The target is the ferrous iron transporter FeoA-like domain-containing protein from Methanomicrobia.

Target sequence: MMLTDLNSNDRARVTAIVGGHGFRQQLALRGIADGCTVKIISCSRGPVIVEVKGSILALGRGMAQKIRVMRLNS

Starting nanobody, numbered sequentially along the chain like the target: EVQLLESGGGLVQPGGSLRLSCAASGRTFGIIYMAWFRQAPGKERELVSEIESDGITDYADSVKGRFTISRDNSKNTLYLQMNSLKPEDTAVYYCNAVRVVRRRVYHYWGQGTLVTVSS

The two are predicted to dock like this:
């Protein structure tokens, strides 16, 4: 499933990032890489707002659609 | 809080160009995302282009290669350079911003600027 499929307050693990070297590296610098855990703060028709490693980030829906995730069971 | 004011819309012939501006004023500290959306008559509002605080940009497939988003941090102004315009680009274009302060998320929208592409 993609990051854009999650709901507010969902937690998930990143399983893949679809994109080139630069895109993947820029996300990694912000703490988003394979295996990391993210929490959805808000999602709407605009960007997906996530918390990762204590920081809050805005990801455009185009970028968020390139991030594959697995929802974590509570 | 934050006010967004779009300008630069107008009537242009197919193949022409326009540059949209969105001036952000007020409490602009903490803006981490800005974008252009558009809404054509009878359609839902759709994302055109976006830019994040680190400068990462993205575009809808329908405008890729023709439109360029940019931001002037010194003027708190977002731009959209629209080249090779088509009648299908006719819409009201809206500026959108997301601001985060102490884990609170705020969304702002401008009133829009009309772009008409017609011969």
């Amino acid at each position: 499933m993609m990051l854009t499929d999650l709901n507010s307050n969902d937690r998930a693990r990143v399983t893949a990032i679809v994109g080139g070297h630069g895109f993947r590296q820029q996300l990694a610098l912000r703490g988003i890489a394979d295996g990391c855990t993210v929490k959805i703060i808000s999602c709407s028709r605009g960007p997906v707002i996530v918390e990762v490693k204590g920081s809050i980030l805005a990801l455009g829906r185009g970028m968020a659609q390139k991030i594959r995730v697995m929802r974590l069971n509570s | 809080e934050v006010q967004l004011l779009e300008s630069g819309g107008g009537l242009v012939q197919p193949g022409g160009s326009l540059r949209l501006s969105c001036a952000a004023s007020g409490r602009t500290f903490g803006i981490i995302y800005m974008a252009w959306f558009r809404q054509a008559p009878g359609k839902e509002r759709e994302l055109v282009s976006e830019i994040e605080s680190d400068g990462i940009t993205d575009y809808a497939d329908s405008v890729k290669g023709r439109f360029t988003i940019s931001r002037d941090n010194s003027k708190n102004t977002l731009y959209l350079q629209m080249n090779s315009l088509k009648p299908e680009d006719t819409a009201v274009y809206y500026c959108n911003a997301v601001r985060v302060v102490r884990r609170r998320v705020y969304h702002y929208w401008g009133q829009g600027t009309l772009v008409t592409v017609s011969s």

All structures and binding outcomes here come from computational prediction, and none has been measured in the laboratory.

## Candidate 1: H107N

Q: What does H107N, in CDR3, do to the starting nanobody?

A: Computed binding is essentially unchanged, and the starting design remains the current lead. His107 only grazes the target's Ser42 and Ser44, and asparagine grazes Ser44 alone. Binder Ile32 also loses touch with target Leu57, at no evident cost.

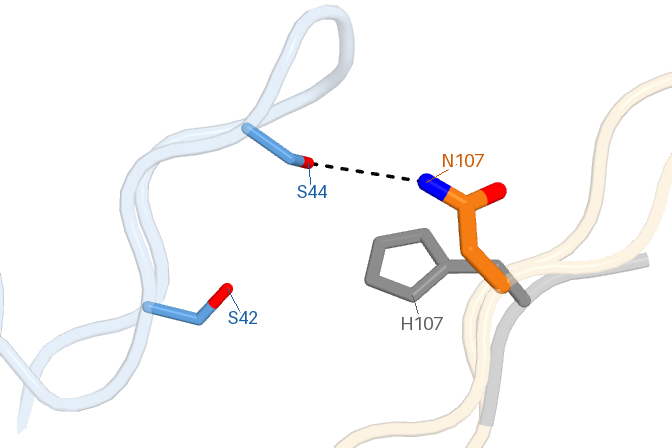
H107N, with the old side chain in gray, the new one in orange and the target's Ser42 and Ser44 in blue. Each close-up shows one of several predicted models, with close polar atoms joined by dashes; only those that persist from model to model count as bonds in the text.

## Candidate 2: I56H and D58Y

Q: How do I56H and D58Y fare together in CDR2?

A: The modelled interface holds about level, so neither is kept. Binder Ile56 rests against the target's helical Gln26 and Met63, whereas histidine only brushes Arg30. At binder position 58, faint contact with target Gly62 and Met63 becomes faint contact with Lys66.

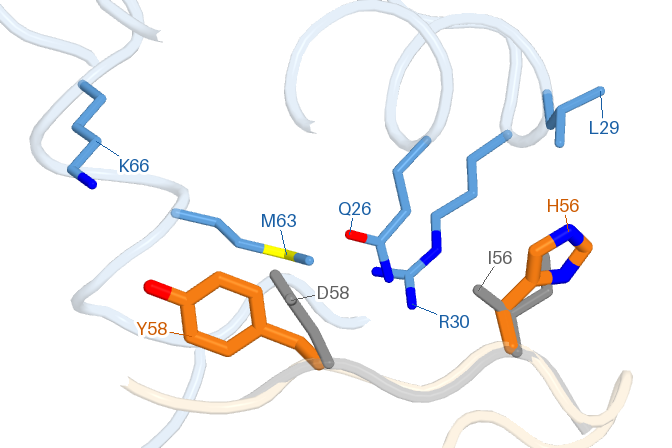
I56H and D58Y near target Gln26, Arg30, Met63 and Lys66, with the old binder laid onto the new pose.

## Candidate 3: Y33N

Q: What follows from Y33N in CDR1?

A: It is predicted to impair binding and is dropped. Tyr33 lies against the target's Pro47 and Ala58, and with asparagine the nanobody cannot be placed reliably. A short polar side chain probably cannot cover this nonpolar patch as the ring does.

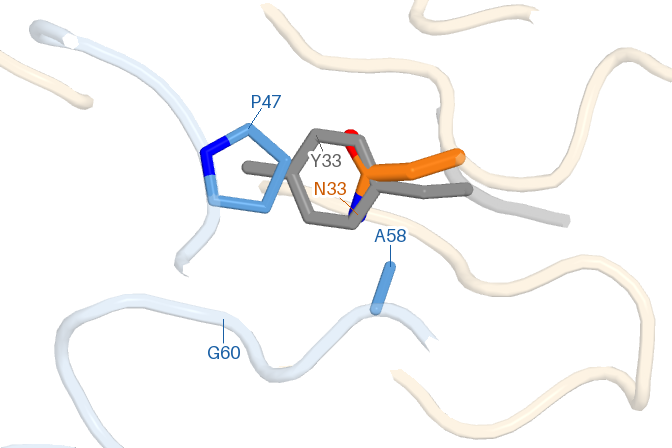
Y33N beside target Pro47, Ala58 and Gly60.

## Candidate 4: Y33S

Q: And Y33S, at the same position?

A: This candidate is also expected to be a weaker binder, so Tyr33 stays. Again no dependable pose emerges. Serine retains a hydroxyl but no ring, which suggests that tyrosine's reach and broad face are what suit target Pro47 and Ala58.

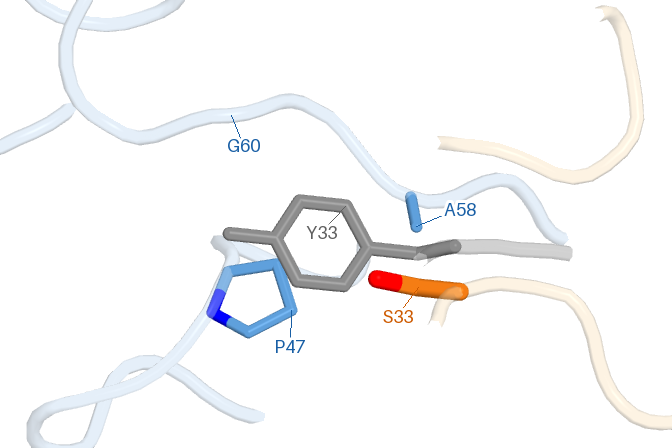
Y33S with target Pro47, Ala58 and Gly60.

## Candidate 5: I56T

Q: Does I56T, in CDR2, change the prediction?

A: Computed binding hardly moves, and the current lead stands. Threonine, branched like isoleucine but smaller and more polar, keeps the contact with target Met63 and gives up Gln26, apparently at little cost.

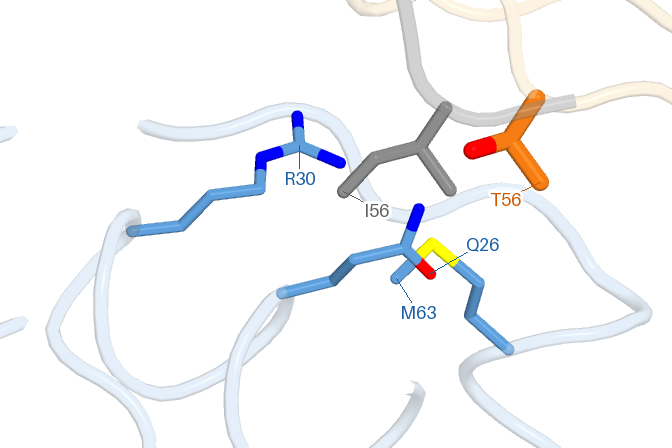
I56T near target Gln26, Arg30 and Met63.

## Candidate 6: V105F

Q: What happens with V105F in CDR3?

A: The modelled interface deteriorates, and the edit is set aside. Val105 meets Ile49 on a target strand, while the phenylalanine variant has no trustworthy placement. Both side chains are hydrophobic, so the ring may simply be too bulky here.

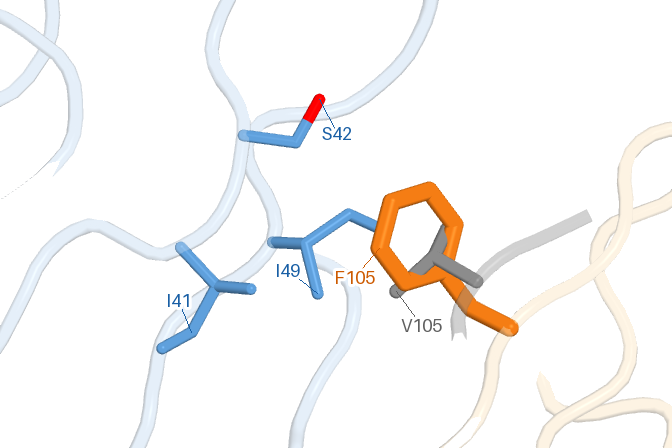
V105F next to target Ile41, Ser42 and Ile49.

## Candidate 7: I56V

Q: How does I56V compare with the current lead?

A: Expected affinity is about the same, and the edit is not adopted. One carbon shorter, valine only skims target Gln26 and Met63. With the threonine result, this suggests that the binder's Ile56 contributes little through those contacts.

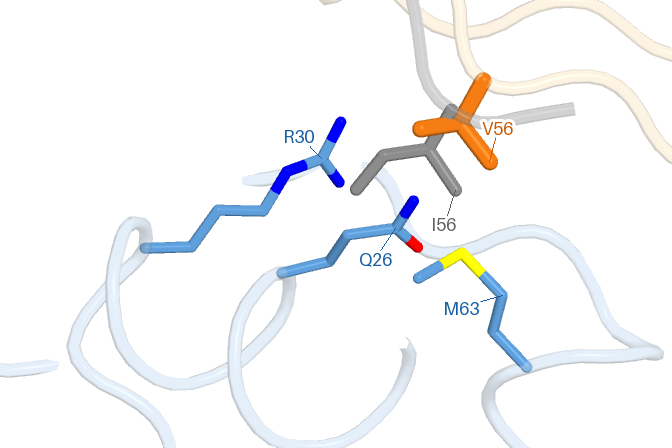
I56V facing target Gln26, Arg30 and Met63.

## Candidate 8: E52Y and I56F

Q: What is the effect of pairing E52Y with I56F in CDR2?

A: Computed binding goes up sharply, and this becomes the current lead. Glu52 forms a salt bridge with target Arg30 and a hydrogen bond to the Gly60 backbone. Tyrosine gives up the bridge, still bonds to that backbone and adds contact with Met63. Phe56 meets target Gln26 and Met63, as isoleucine does.

Elsewhere, binder His107 gains contact with target Ile49, and binder Glu50 loses contact with Gly60. Two rings plausibly suit methionine's flexible, sulfur-containing side chain, but this candidate cannot divide the credit between them.

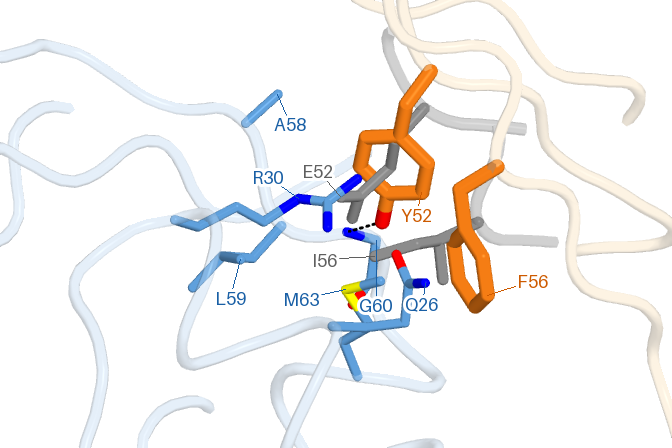
E52Y and I56F among target Gln26, Arg30, Gly60 and Met63.

## Candidate 9: D58L

Q: Where does D58L, in CDR2, leave the design?

A: It is predicted to improve binding and joins the current lead. Asp58 has no lasting contact with the target, whereas leucine settles against the helical Gly62 and Met63. Glycine has no side chain, which probably lets a nonpolar group sit close to the helix.

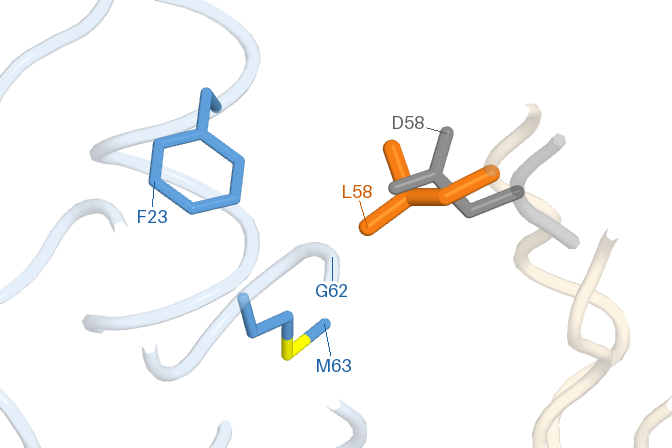
D58L by target Phe23, Gly62 and Met63.

## Candidate 10: I32T and Y52V

Q: What comes of combining I32T in CDR1 with Y52V in CDR2?

A: The modelled interface deteriorates badly, and both edits are discarded. Ile32 touches target Leu57 and Ala58, but threonine scarcely reaches Ala58. Val52 still meets target Met63 but has no hydroxyl to bond with the Gly60 backbone.

Binder Tyr33, Phe37 and Leu58 also lose contact with target Ala58, Gly46 and Met63, respectively, although Phe56 picks up target Phe23. Either edit, or both, could be responsible.

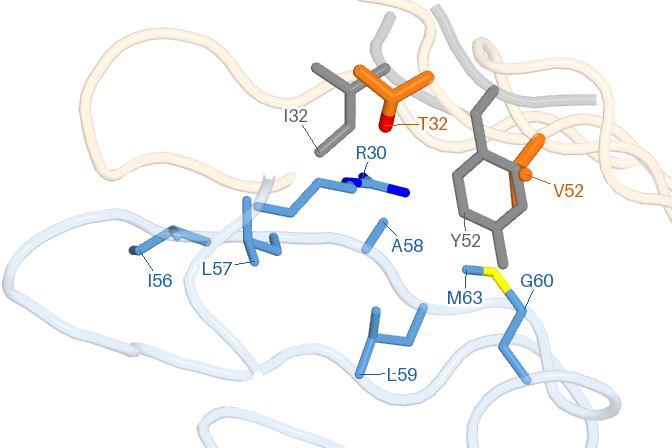
I32T and Y52V with target Leu57, Ala58, Gly60 and Met63.

## Candidate 11: L58D and V100I

Q: How does L58D in CDR2 fare alongside V100I in CDR3?

A: The pair is expected to reduce affinity, so the current lead is unchanged. Aspartate forfeits leucine's contacts with target Gly62 and Met63. Ile100 touches the target's Ile56 just as valine does, and binder Ile32 loses target Leu57. Undoing D58L is the likelier cause, given its effect alone.

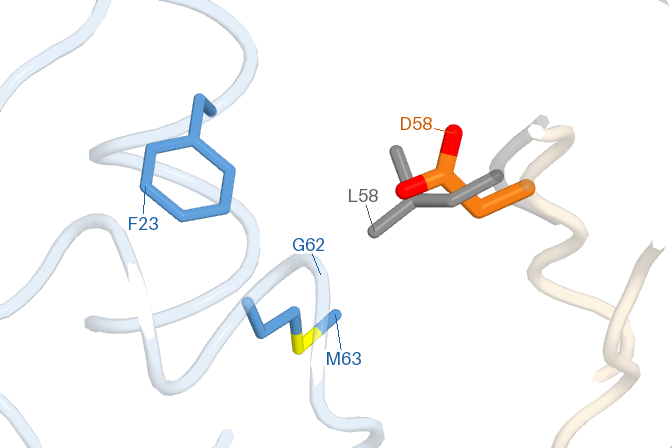
L58D near target Phe23, Gly62 and Met63.

## Candidate 12: L58Y

Q: What about L58Y?

A: Computed binding goes down, and Leu58 is retained. Like aspartate, tyrosine finds no consistent contact in place of leucine's with target Gly62 and Met63. The site seems to prefer a medium-sized aliphatic group to a charge or a long, rigid ring.

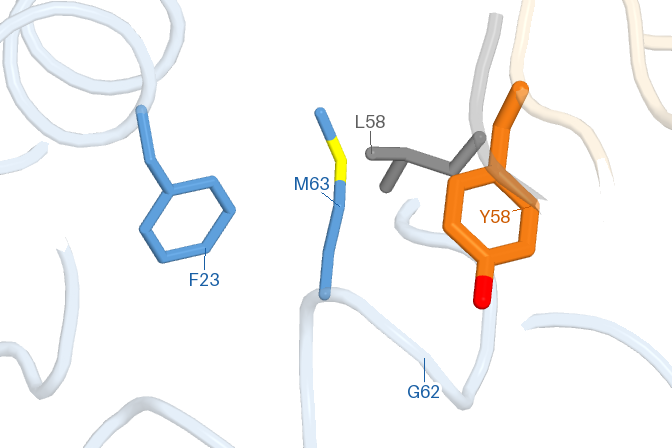
L58Y beside target Phe23, Gly62 and Met63.

## Candidate 13: E50L

Q: What does E50L do in CDR2?

A: The candidate is expected to be a much weaker binder and is not kept. In the current lead, Glu50 lies against target Gly60 and hydrogen-bonds to the Gly62 backbone. With leucine, no reliable pose is found. Backbone NH groups at the start of a helix welcome a carboxylate, and leucine probably leaves them without a partner.

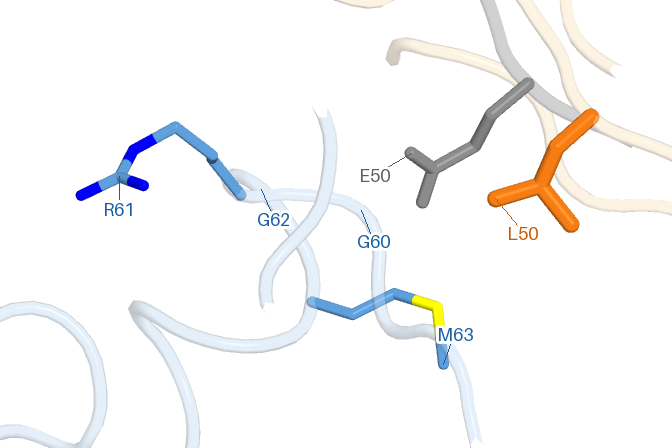
E50L at target Gly60, Arg61, Gly62 and Met63.

## Candidate 14: F56H

Q: How does the design respond to F56H in CDR2?

A: Computed binding drops steeply, so Phe56 stays. Histidine keeps the contact with target Gln26 but loses Met63. Its smaller, polar ring is probably a poorer partner for methionine. Histidine passed without penalty in candidate 2, but there it replaced isoleucine, alongside D58Y and without Tyr52.

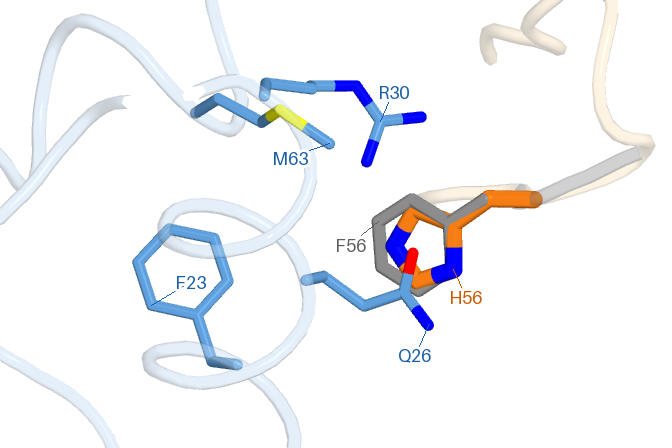
F56H with target Phe23, Gln26, Arg30 and Met63.

## Candidate 15: V100I

Q: What does V100I do on its own?

A: It is expected to enhance affinity, making this the current lead. Valine touches the target's Ile56, and isoleucine's extra carbon extends that hydrophobic contact to Leu57 on the same strand.

Binder Glu50 gains a hydrogen bond to the target's Met63 backbone, and Val98 gains contact with Ala58. Binder Ile32 loses target Leu57, and His107 loses a hydrogen bond to Ser42. The result supports blaming L58D in candidate 11.

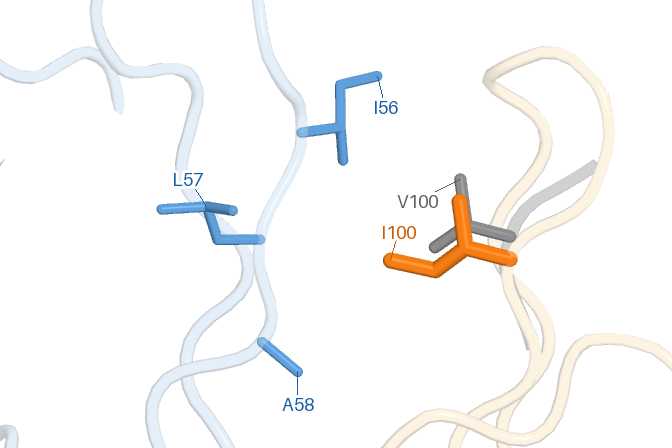
V100I against target Ile56, Leu57 and Ala58.

## Candidate 16: H107N

Q: How does H107N fare in the current lead?

A: The modelled interface is about as good as before, and His107 remains. Histidine now rests against target Ile49, while asparagine only brushes Ser44 and Pro47. The Ile49 contact appears dispensable, perhaps because binder Val98 and Val105 also cover that residue.

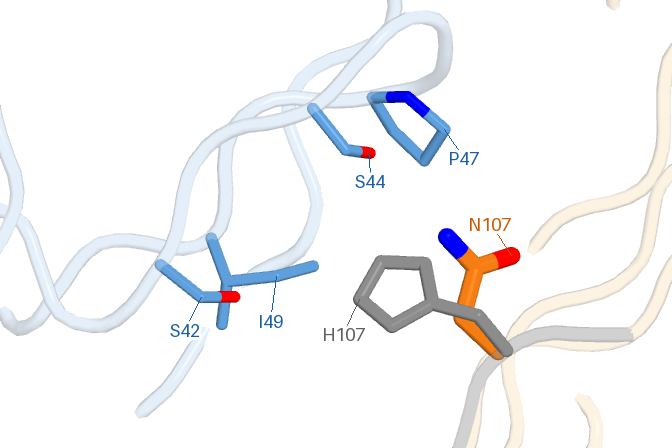
H107N near target Ser42, Ser44, Pro47 and Ile49.

## Candidate 17: V98F

Q: What is the outcome of V98F in CDR3?

A: It is predicted to impair binding severely and is dropped. Val98 nestles among target Pro47, Ile49 and Ala58, and phenylalanine keeps only the first two. Binder Ile100, His107 and Trp109 also lose target Leu57, Ile49 and Gly46, respectively. The ring probably overfills a snug site and displaces its neighbours.

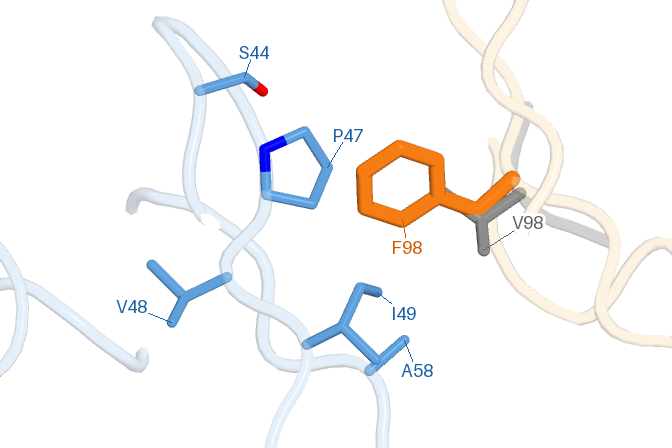
V98F among target Pro47, Ile49 and Ala58.

## Candidate 18: E50Y

Q: What results from E50Y in CDR2?

A: The modelled interface deteriorates greatly, so Glu50 is kept. Glutamate now hydrogen-bonds to the backbone of target Arg61, Gly62 and Met63. Tyrosine still touches Gly60 but retains only the bond to Met63.

Binder Tyr52 gains contact and a backbone hydrogen bond with target Ala58, while Ile32, Leu47 and Leu58 lose target Ala58, Arg61 and Met63, respectively. Like leucine, tyrosine seems unable to cap the helix as a carboxylate does.

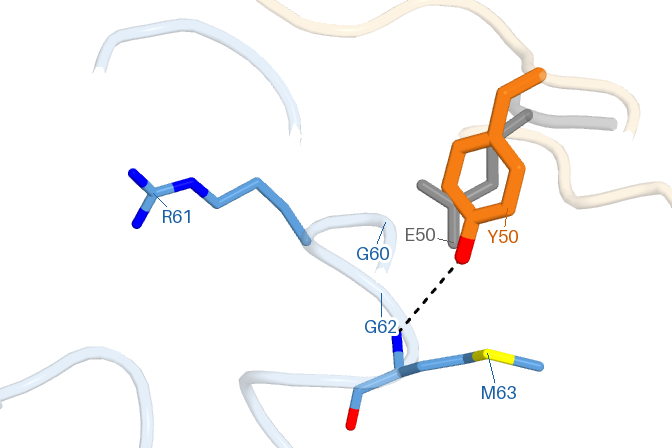
E50Y by target Gly60, Arg61, Gly62 and Met63.

## The resulting design

The best design overall is candidate 15, carrying E52Y, I56F, D58L and V100I. Its interface is modelled with confidence, and it is expected to be a much stronger binder than the starting nanobody.

Final sequence: EVQLLESGGGLVQPGGSLRLSCAASGRTFGIIYMAWFRQAPGKERELVSEIYSDGFTLYADSVKGRFTISRDNSKNTLYLQMNSLKPEDTAVYYCNAVRIVRRRVYHYWGQGTLVTVSS

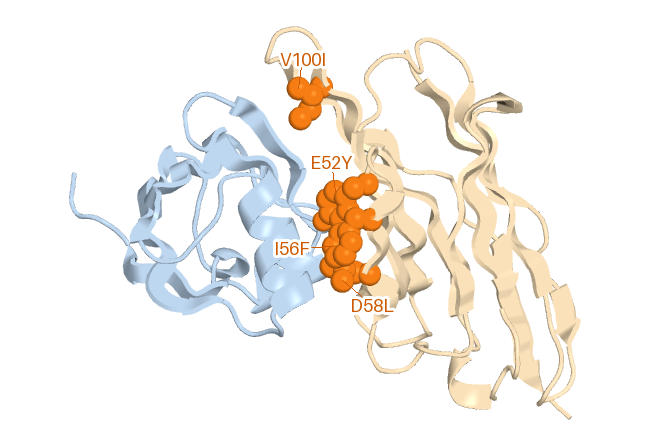
The whole final complex, with the target pale blue, the binder pale orange and the side chains that differ from the start as orange spheres.

## What this target wants

At the target's Arg61 to Met63 helix, the predictions favor a carboxylate bonded to the backbone, supplied by binder Glu50. Around it, they favor Tyr52 bonding to the target's Gly60 backbone, Phe56 against Phe23, Gln26 and Met63, and Leu58 against Gly62 and Met63.

Across the target's Pro47, Ile49 and Ile56 to Ala58, they favor closely fitted hydrophobic groups: the binder's Tyr33 ring, small valines at 98 and 105, and isoleucine at 100. Binder position 107 accepts histidine or asparagine. Salt bridges from binder Asp54 to target Arg30 and from binder Arg103 to target Glu51 persist, though no edit tests them.

In the binder, the predictions argue against leucine or tyrosine at 50, small polar residues at 33, phenylalanine at 98 or 105, histidine in place of Phe56, aspartate or tyrosine at 58, and the combination of I32T with Y52V.